The binder covered a mostly helical face of ParE, the toxin of a ParDE type II toxin-antitoxin system from Eubacteriales. On this surface, a patch of leucines and alanines lay among acidic side chains, with a short stretch of strand at one edge.

Target sequence: MYKVEVSPAANGILEEYALRCLSDNGEECALRLLDSYDQKISFLESEPLIGCARLRYVPSKYRVLNFWPHLWFVFQIKESENCVKIDYIIDDRQNYGAFLR

Starting nanobody, numbered sequentially rather than by an antibody scheme: QVQLVETGGGLVQPGGSLRLSCTASGFAFSLYYMYWVRQAPGKGLEWLSEISGGGGTTSYADSVKGRFTISRDNAKNTLYLQMNSLQPDDTAVYFCAKSLGRVSGPISGYSYWGQGTQVTVSS

In silico complex, binder last:
Amino acid sequence: MYKVEVSPAANGILEEYALRCLSDNGEECALRLLDSYDQKISFLESEPLIGCARLRYVPSKYRVLNFWPHLWFVFQIKESENCVKIDYIIDDRQNYGAFLR
Amino acid sequence: QVQLVETGGGLVQPGGSLRLSCTASGFAFSLYYMYWVRQAPGKGLEWLSEISGGGGTTSYADSVKGRFTISRDNAKNTLYLQMNSLQPDDTAVYFCAKSLGRVSGPISGYSYWGQGTQVTVSS
């Protein structure tokens, strides 16, 4: 099993979207978003090498995994530490390439 | 502004019990996983327990399983740790922490926590 570490930047983005979901669509929406997040964290703990899609403008050292409509983990696998490092969460509708250099 | 305030620590004899409280403000408490960690003198942080936002899922470190019980009251924005059968090895500063998503592995460096509450177990 891999340890999954989430950066402060990624945690901040998760919080922003969860609170927006809560405000706009109620607690059930926020809880579903967080549940989808948790399910994909569990997936990364067990099978991080099955990471999938490429997104434009994401540097090749990163892998991406969708966990909610338009929201993607941007992560690296550090095999020597048995660790998945989620450096960012991005919204594919925004200019996320500017943030990933 | 986010605040977590731990209370309920104190001096207790071996075999005794204490109940710690963590009062939260400034965030949507019911959405967050809550955690108890502790730091013994001269040692690193030790993860103790986790509870889901709704309170339906709990887990414990082996060192405290069976003796400690985590719970929460979302109406009062308060997290609890009931500690029974306390031993001198339980002497530490106890902290609560929060995470919006479930934390994989030990909590280290990334969780917000308050100033802590001292628990001292000695005869």
């Amino acid at each position: 099993m891999y340890k999954v570490e989430v950066s402060p930047a990624a945690n901040g983005i998760l919080e922003e979207y969860a609170l927006r979901c809560l405000s706009d669509n109620g607690e059930e929406c926020a809880l579903r978003l967080l549940d989808s997040y948790d399910q994909k964290i569990s997936f990364l703990e067990s099978e991080p090498l099955i990471g999938c899609a490429r997104l434009r403008y994401v540097p090749s050292k990163y892998r991406v995994l969708n966990f909610w409509p338009h929201l993607w983990f941007v992560f690296q696998i550090k095999e020597s530490e048995n660790c998945v490092k989620i450096d960012y969460i991005i919204d594919d509708r925004q200019n996320y390439g500017a943030f990933l250099r | 502004q986010v605040q977590l305030v731990e209370t309920g620590g104190g001096l207790v004899q071996p075999g005794g019990s204490l109940r710690l409280s963590c009062t939260a403000s400034g965030f949507a408490f019911s959405l967050y996983y809550m955690y108890w960690v502790r730091q013994a003198p001269g040692k690193g942080l030790e993860w103790l327990s986790e509870i889901s936002g709704g309170g339906g899922t709990t887990s414990y470190a082996d060192s405290v399983k069976g003796r400690f019980t985590i719970s929460r009251d979302n109406a009062k924005n308060t997290l609890y740790l009931q500690m029974n059968s306390l031993q001198p090895d339980d002497t530490a500063v106890y902290f609560c922490a929060k995470s919006l998503g479930r934390v994989s592995g030990p909590i280290s460096g990334y969780s917000y926590w308050g100033q802590g509450t001292q628990v001292t177990v000695s005869s």

All structures and binding changes were computed from modelled interfaces, and none was measured.

In the starting binder's CDR1, Ser30, Tyr32 and Tyr33 hydrogen-bonded to target Glu27, Glu15 and Asp38 respectively, while binder Leu31 rested against the target's Ala30 and Leu31. In CDR3, Leu100 lay against target Leu14, Glu15 and Leu34. Further along that loop, Arg102 and Ser104 both reached target Glu45, and Tyr110 leaned on target Pro8.

Round 1 swapped in L100I, which was predicted to make a far stronger binder. Isoleucine kept the leucine's contacts with target Leu14, Glu15 and Leu34 and added Ala18, while binder Ser99 gained a hydrogen bond to target Asn11. The two side chains are equally large, so branching nearer the backbone probably suited this hydrophobic patch better. The variant became the running best.

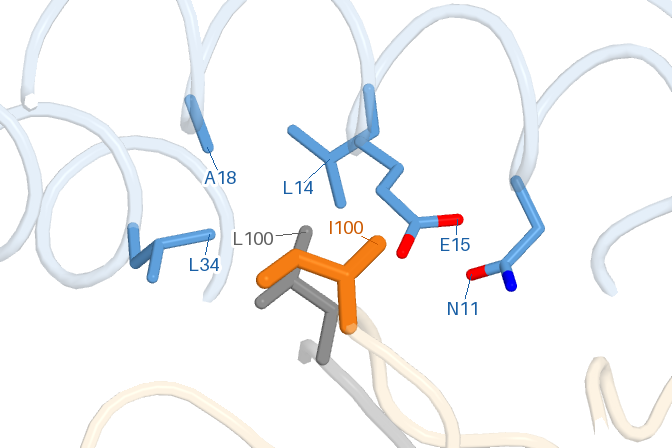
L100I is shown with the old side chain in gray, the new one in orange, and target Asn11, Leu14, Glu15, Ala18 and Leu34 in blue. These views use one predicted model apiece and draw its polar contacts as dashes; the description keeps to bonds found in a majority of the models.

With I100R in round 2, the binder was expected to bind far less avidly. Isoleucine had nestled against target Leu14, Ala18 and Leu34, but the arginine variant could not be placed reliably. A long, charged side chain was presumably hard to bury there, even with target Glu15 nearby.

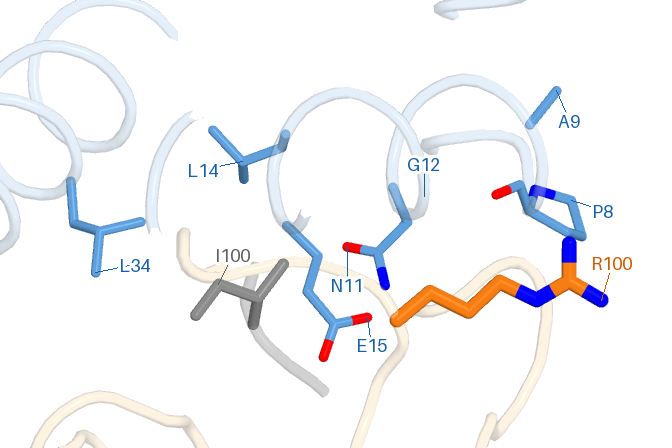
I100R is overlaid on the earlier pose, near target Asn11, Leu14, Glu15 and Leu34.

Carrying G101Y, the round 3 binder was predicted to fall far short of the running best. Gly101 had hydrogen-bonded to target Asn11 through its backbone, whereas tyrosine only pressed against that residue. Binder Lys98 lost its salt bridge to target Glu15, Ser99 its bond to Asn11, and Ile100 its contact with Leu14, suggesting that the ring displaced this stretch of CDR3.

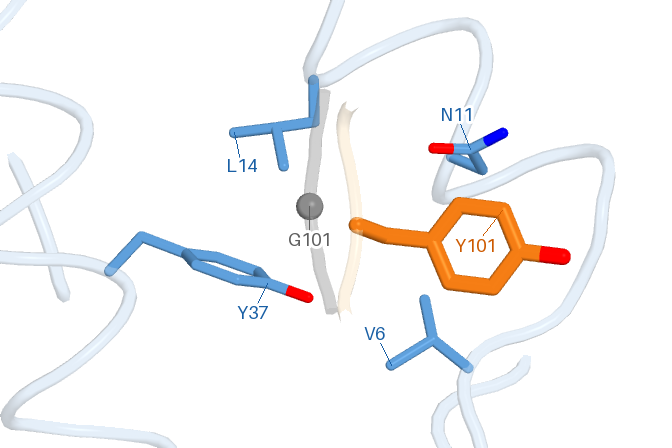
G101Y is shown with target Val6, Asn11, Leu14 and Tyr37.

For S99T+I100L in round 4, predicted affinity was essentially unaltered. Thr99 gave up the serine's bond to target Asn11, and Leu100 lost target Ala18, while binder Arg102 gained contact with target Asp38, and Ser104 with Val4 and Glu45. Since leucine had been much poorer alongside Ser99, threonine apparently compensated, though it made no lasting contact that would explain how. The running best kept Ser99 and Ile100.

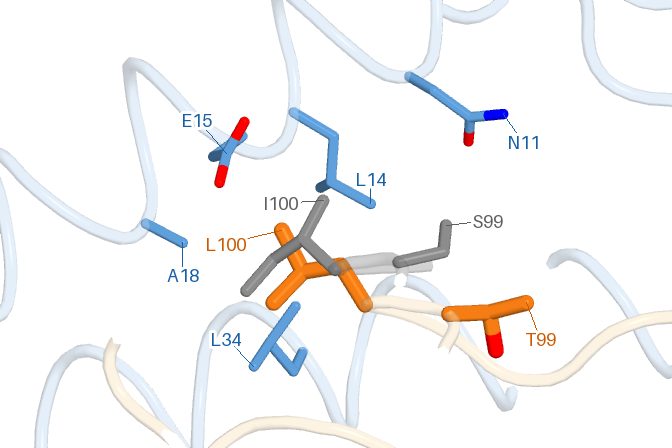
S99T+I100L is shown with target Asn11, Leu14, Glu15, Ala18 and Leu34.

Introducing I100G in round 5 left a weaker binder in the model. With no side chain to cover the hydrophobic patch, glycine merely grazed target Glu15. The pose moved, and binder Leu31 slid from target Ala30 and Leu31 to Ala18 and Leu19, as though Ile100 had held the nanobody in register.

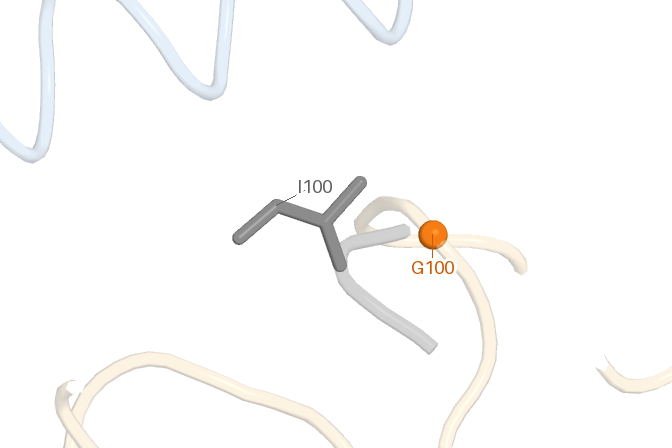
I100G is shown with the old binder overlaid on the new pose.

With R102F in round 6, modelled binding was far less avid. Binder Arg102 had formed a salt bridge with target Glu45, and the phenylalanine variant found no dependable pose. An uncharged ring was probably a poor partner for this acidic end of the site.

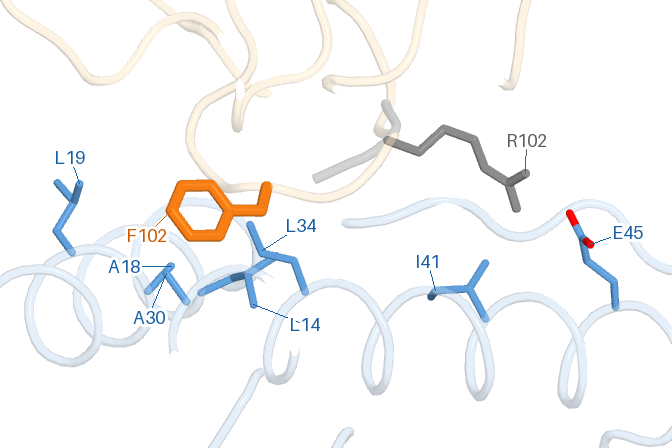
R102F is overlaid on the earlier pose, with target residues including Leu34, Ile41 and Glu45.

When round 7 included Y32L+R102Q, the binder was predicted to underperform the running best by a wide margin. The mutations removed both the hydroxyl that had bonded to target Glu15 and the charge that had paired with target Glu45. No trustworthy pose emerged, and the blame could not be divided between them.

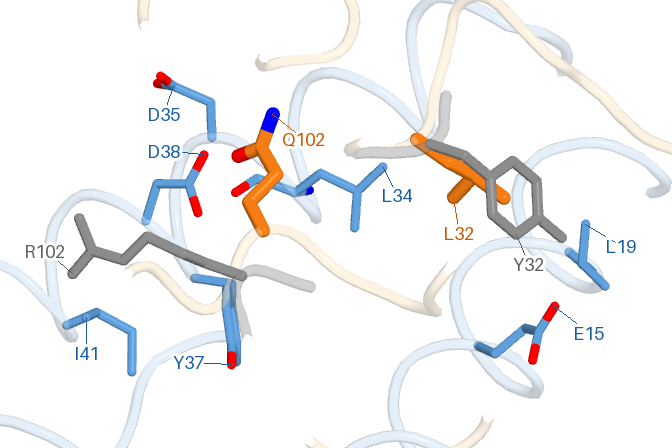
Y32L+R102Q is overlaid on the earlier pose, near target Glu15, Leu19, Asp38 and Ile41.

Computed affinity for S104R, in round 8, was improved. Serine had hydrogen-bonded to the backbone of target Val4 on the strand. Arginine instead lay along Val4 and took over the salt bridge to target Glu45 from binder Arg102, its length plausibly letting it serve a nonpolar and an acidic neighbour at once. Binder Tyr110 also settled against target Val6 and Ser7, bonding to the Val6 backbone. S104R joined L100I in the running best.

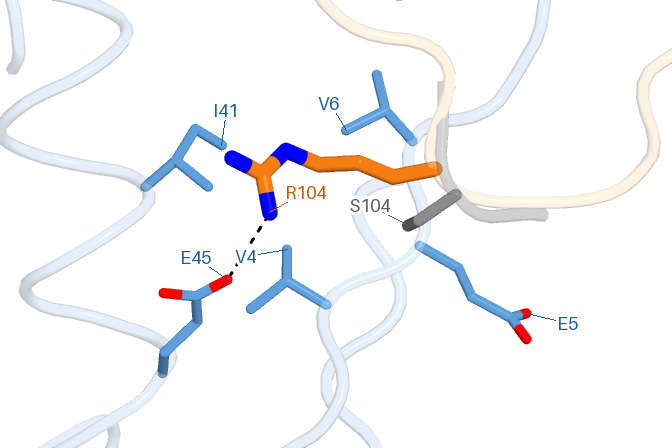
S104R is shown with target Val4, Glu5, Val6, Ile41 and Glu45.

Swapping in I100N+G109S in round 9 gave a far weaker predicted binder. Asn100 held none of the isoleucine's packing, and Ser109 lost the glycine's glancing contact with target Pro8. The pose shifted, and binder Tyr110 left target Val6. A polar amide on the hydrophobic patch was a plausible liability, but neither mutation was tried alone.

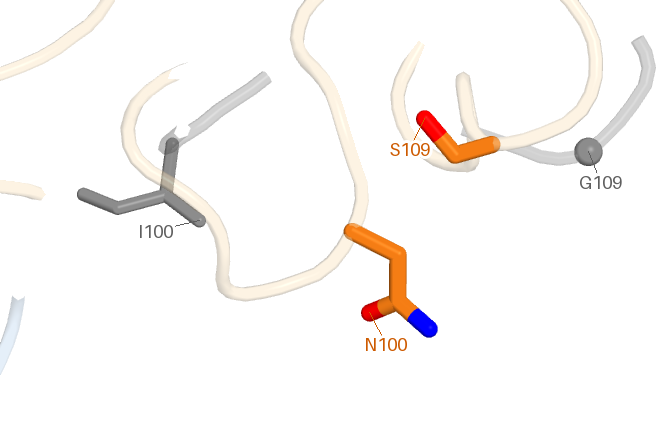
I100N+G109S is shown with the old binder overlaid on the new pose.

With Y32W+R104N in round 10, the binder was expected to hold the target far less avidly. Tryptophan replaced the tyrosine bonded to target Glu15, and asparagine lacked the reach and charge that arginine had offered target Val4 and Glu45. The complex was too uncertain to reveal any new contacts.

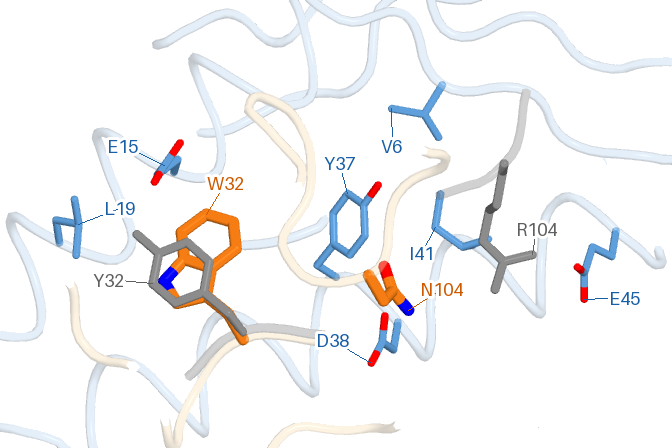
Y32W+R104N is overlaid on the earlier pose, near target Glu15, Leu19, Ile41 and Glu45.

With Y32N included, the round 11 binder trailed the running best badly in predicted binding. Tyr32 had both packed against target Glu15 and hydrogen-bonded to it, but asparagine made no persistent contact, probably because it was too short. Over in CDR3, Tyr110 also lost its hold on target Val6 and Ser7.

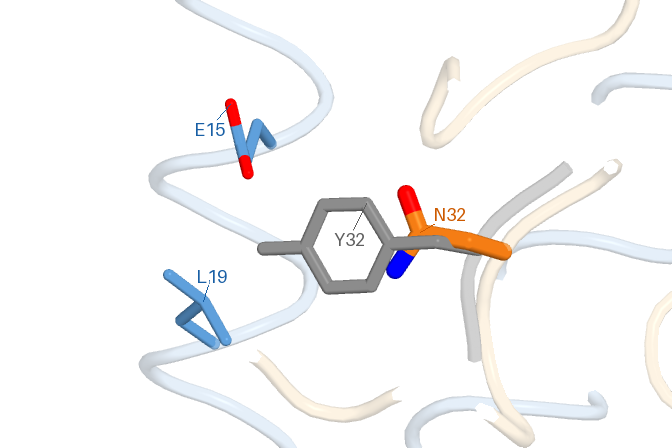
Y32N is shown with target Glu15 and Leu19.

For Y32W alone, in round 12, predicted affinity was severely compromised. Tryptophan still lay against target Glu15 but made no hydrogen bond to it. Binder Lys98 lost its salt bridge to that same glutamate, and Tyr110 left target Val6, so the larger ring may have disturbed the fit. This mutation could have sufficed for the drop in round 10, leaving the effect of R104N unknown.

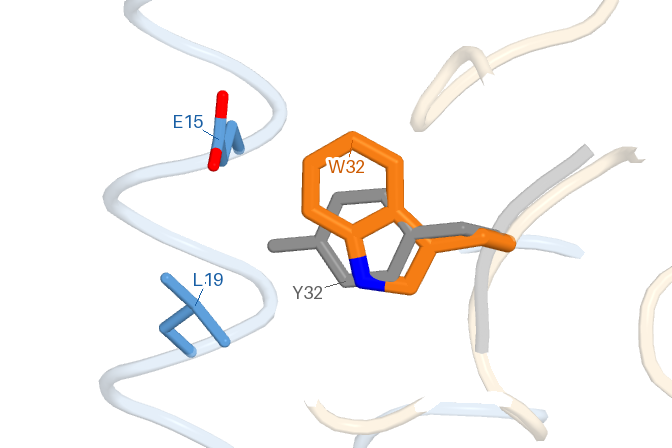
Y32W is shown with target Glu15 and Leu19.

Round 13 substituted G101S, leaving a weaker binder by prediction. Serine still hydrogen-bonded to target Asn11 and added contact with target Tyr37. However, binder Lys98 parted from target Glu15, Ile100 from Ala18, and Tyr110 from the Val6 backbone. Even a small side chain here seemed to cost the loop more than it contributed.

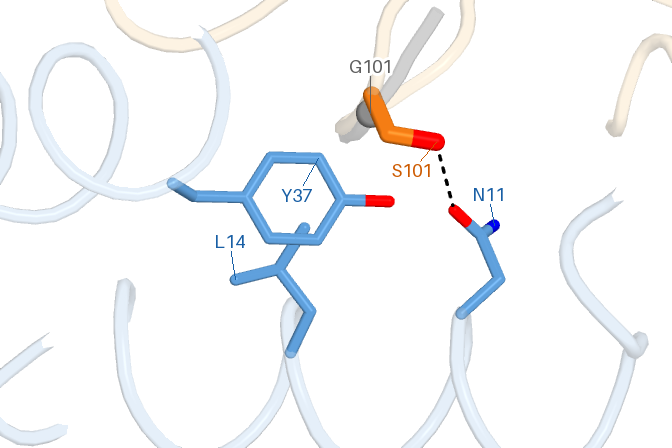
G101S is shown with target Asn11, Leu14 and Tyr37.

With Y32T in round 14, computed binding was far less avid, and no reliable placement was found. Threonine retained a hydroxyl, but without the tyrosine ring it presumably could not carry that group as far as target Glu15.

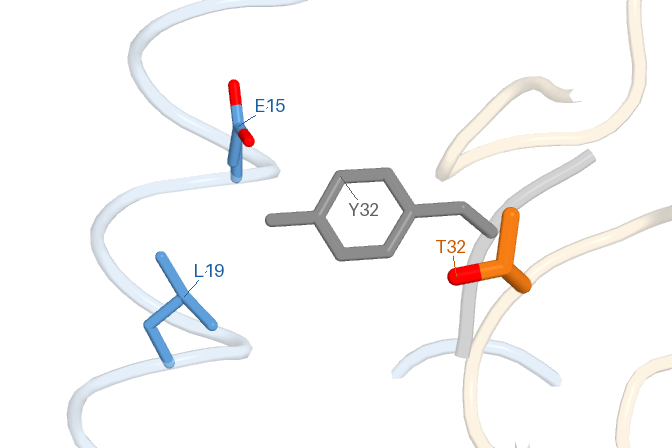
Y32T is shown with target Glu15 and Leu19.

Bearing Y32M, the round 15 binder was predicted to underperform the running best. Methionine preserved the packing against target Glu15 and lost the hydrogen bond, with no changes elsewhere. Its flexible chain may have fitted more easily than tryptophan, and the remaining penalty suggested that the tyrosine hydroxyl mattered.

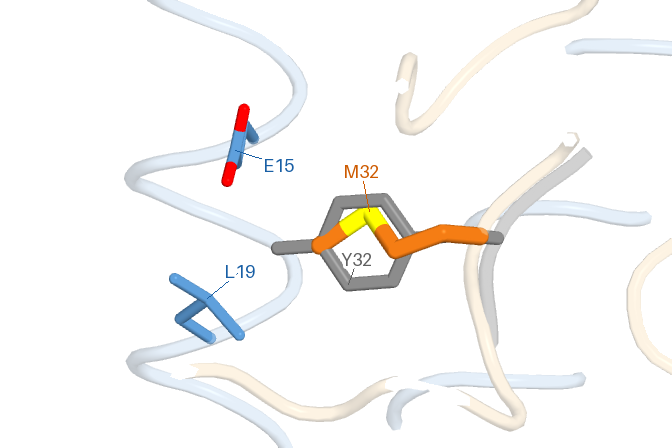
Y32M is shown with target Glu15 and Leu19.

Modelled affinity for Y32S+Y110N, in round 16, was heavily compromised. Binder Tyr32 had engaged target Glu15, while Tyr110 had spread over target Val6, Ser7, Pro8 and Asn11. Replacing both rings with short polar groups left no credible pose, and their separate contributions stayed unresolved.

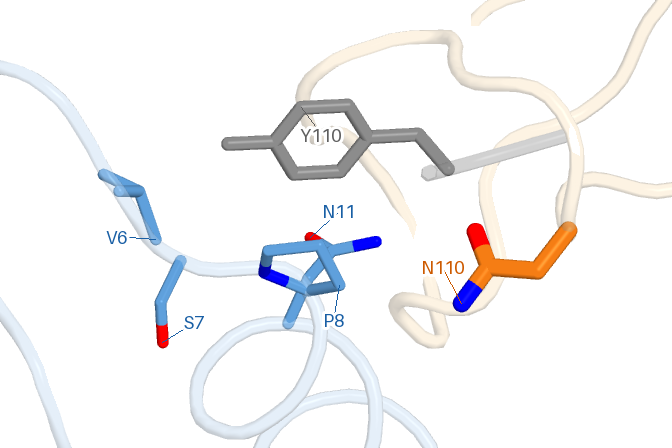
Y110N is overlaid on the earlier pose, near target Val6, Ser7, Pro8 and Asn11.

Swapping in S30D+R104K in round 17 was predicted to leave a much weaker binder, whose position on the target was uncertain. Aspartate put a negative charge where Ser30 had bonded to target Glu27, inviting repulsion. Lysine kept a positive charge for target Glu45 but lacked arginine's broad hydrogen-bonding head. Either or both could have been responsible.

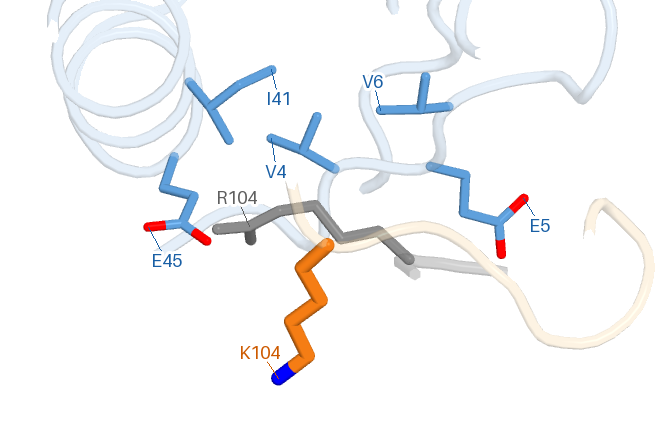
R104K is overlaid on the earlier pose, near target Val4, Ile41 and Glu45.

With G53R+Y110L in round 18, the binder was expected to bind more avidly. Gly53 in CDR2 had made no lasting contact, whereas arginine lay against target Leu34 and formed a salt bridge with target Asp38. Leu110 gave up the tyrosine's contacts with target Val6, Ser7, Pro8 and Asn11, while binder Ile100 gained contact with Asn11. The new arginine contacts may have outweighed those losses, but neither mutation was isolated. Both were carried forward.

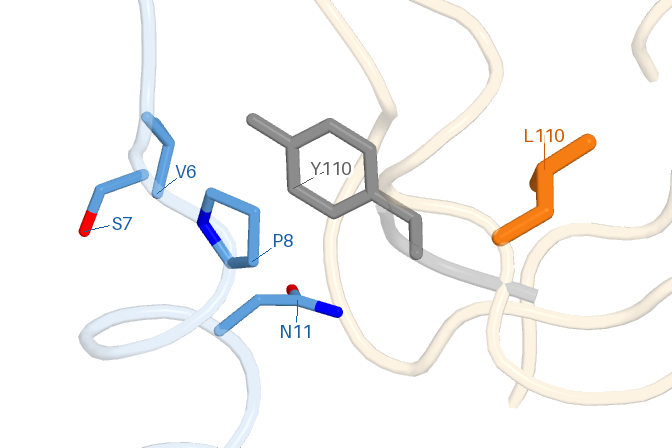
Y110L is shown with target Val6, Ser7, Pro8 and Asn11.

The best design overall was G53R+L100I+S104R+Y110L. It had a confidently modelled interface and was predicted to bind far better than the starting nanobody.

Final sequence: QVQLVETGGGLVQPGGSLRLSCTASGFAFSLYYMYWVRQAPGKGLEWLSEISRGGGTTSYADSVKGRFTISRDNAKNTLYLQMNSLQPDDTAVYFCAKSIGRVRGPISGLSYWGQGTQVTVSS

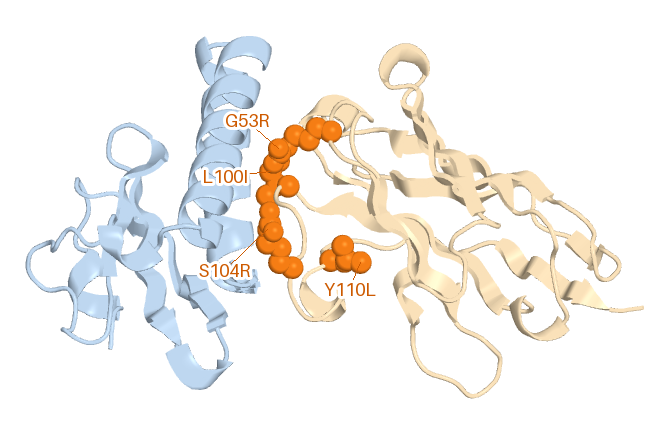
The final complex is shown with the target in pale blue, the binder in pale orange, and the side chains that differ from the start as orange spheres.

Taken together, the predictions favored a hydrophobic anchor surrounded by partners for the target's acidic residues. Isoleucine at binder position 100 supplied the anchor on target Leu14, Ala18 and Leu34, with leucine keeping pace only alongside Thr99. Next to it, binder Gly101 and Ser99 bonded to target Asn11. Position 32 preferred tyrosine over every replacement tried, apparently because it could both pack against and bond to target Glu15, which also paired with binder Lys98. Arginine was favored at binder position 104, facing target Val4, Ile41 and Glu45, and, with Leu110 present, at position 53, facing target Leu34 and Asp38. Binder Ser30 held target Glu27, with binder Leu31 packed beside it.

The predictions argued against arginine or glycine at binder position 100, adding a side chain at 101, and short polar or oversized residues at 32. They also disfavored phenylalanine at 102, tried while Arg102 still held target Glu45. Asparagine at 100 and aspartate at 30 looked risky, though each was seen only in a pair of mutations.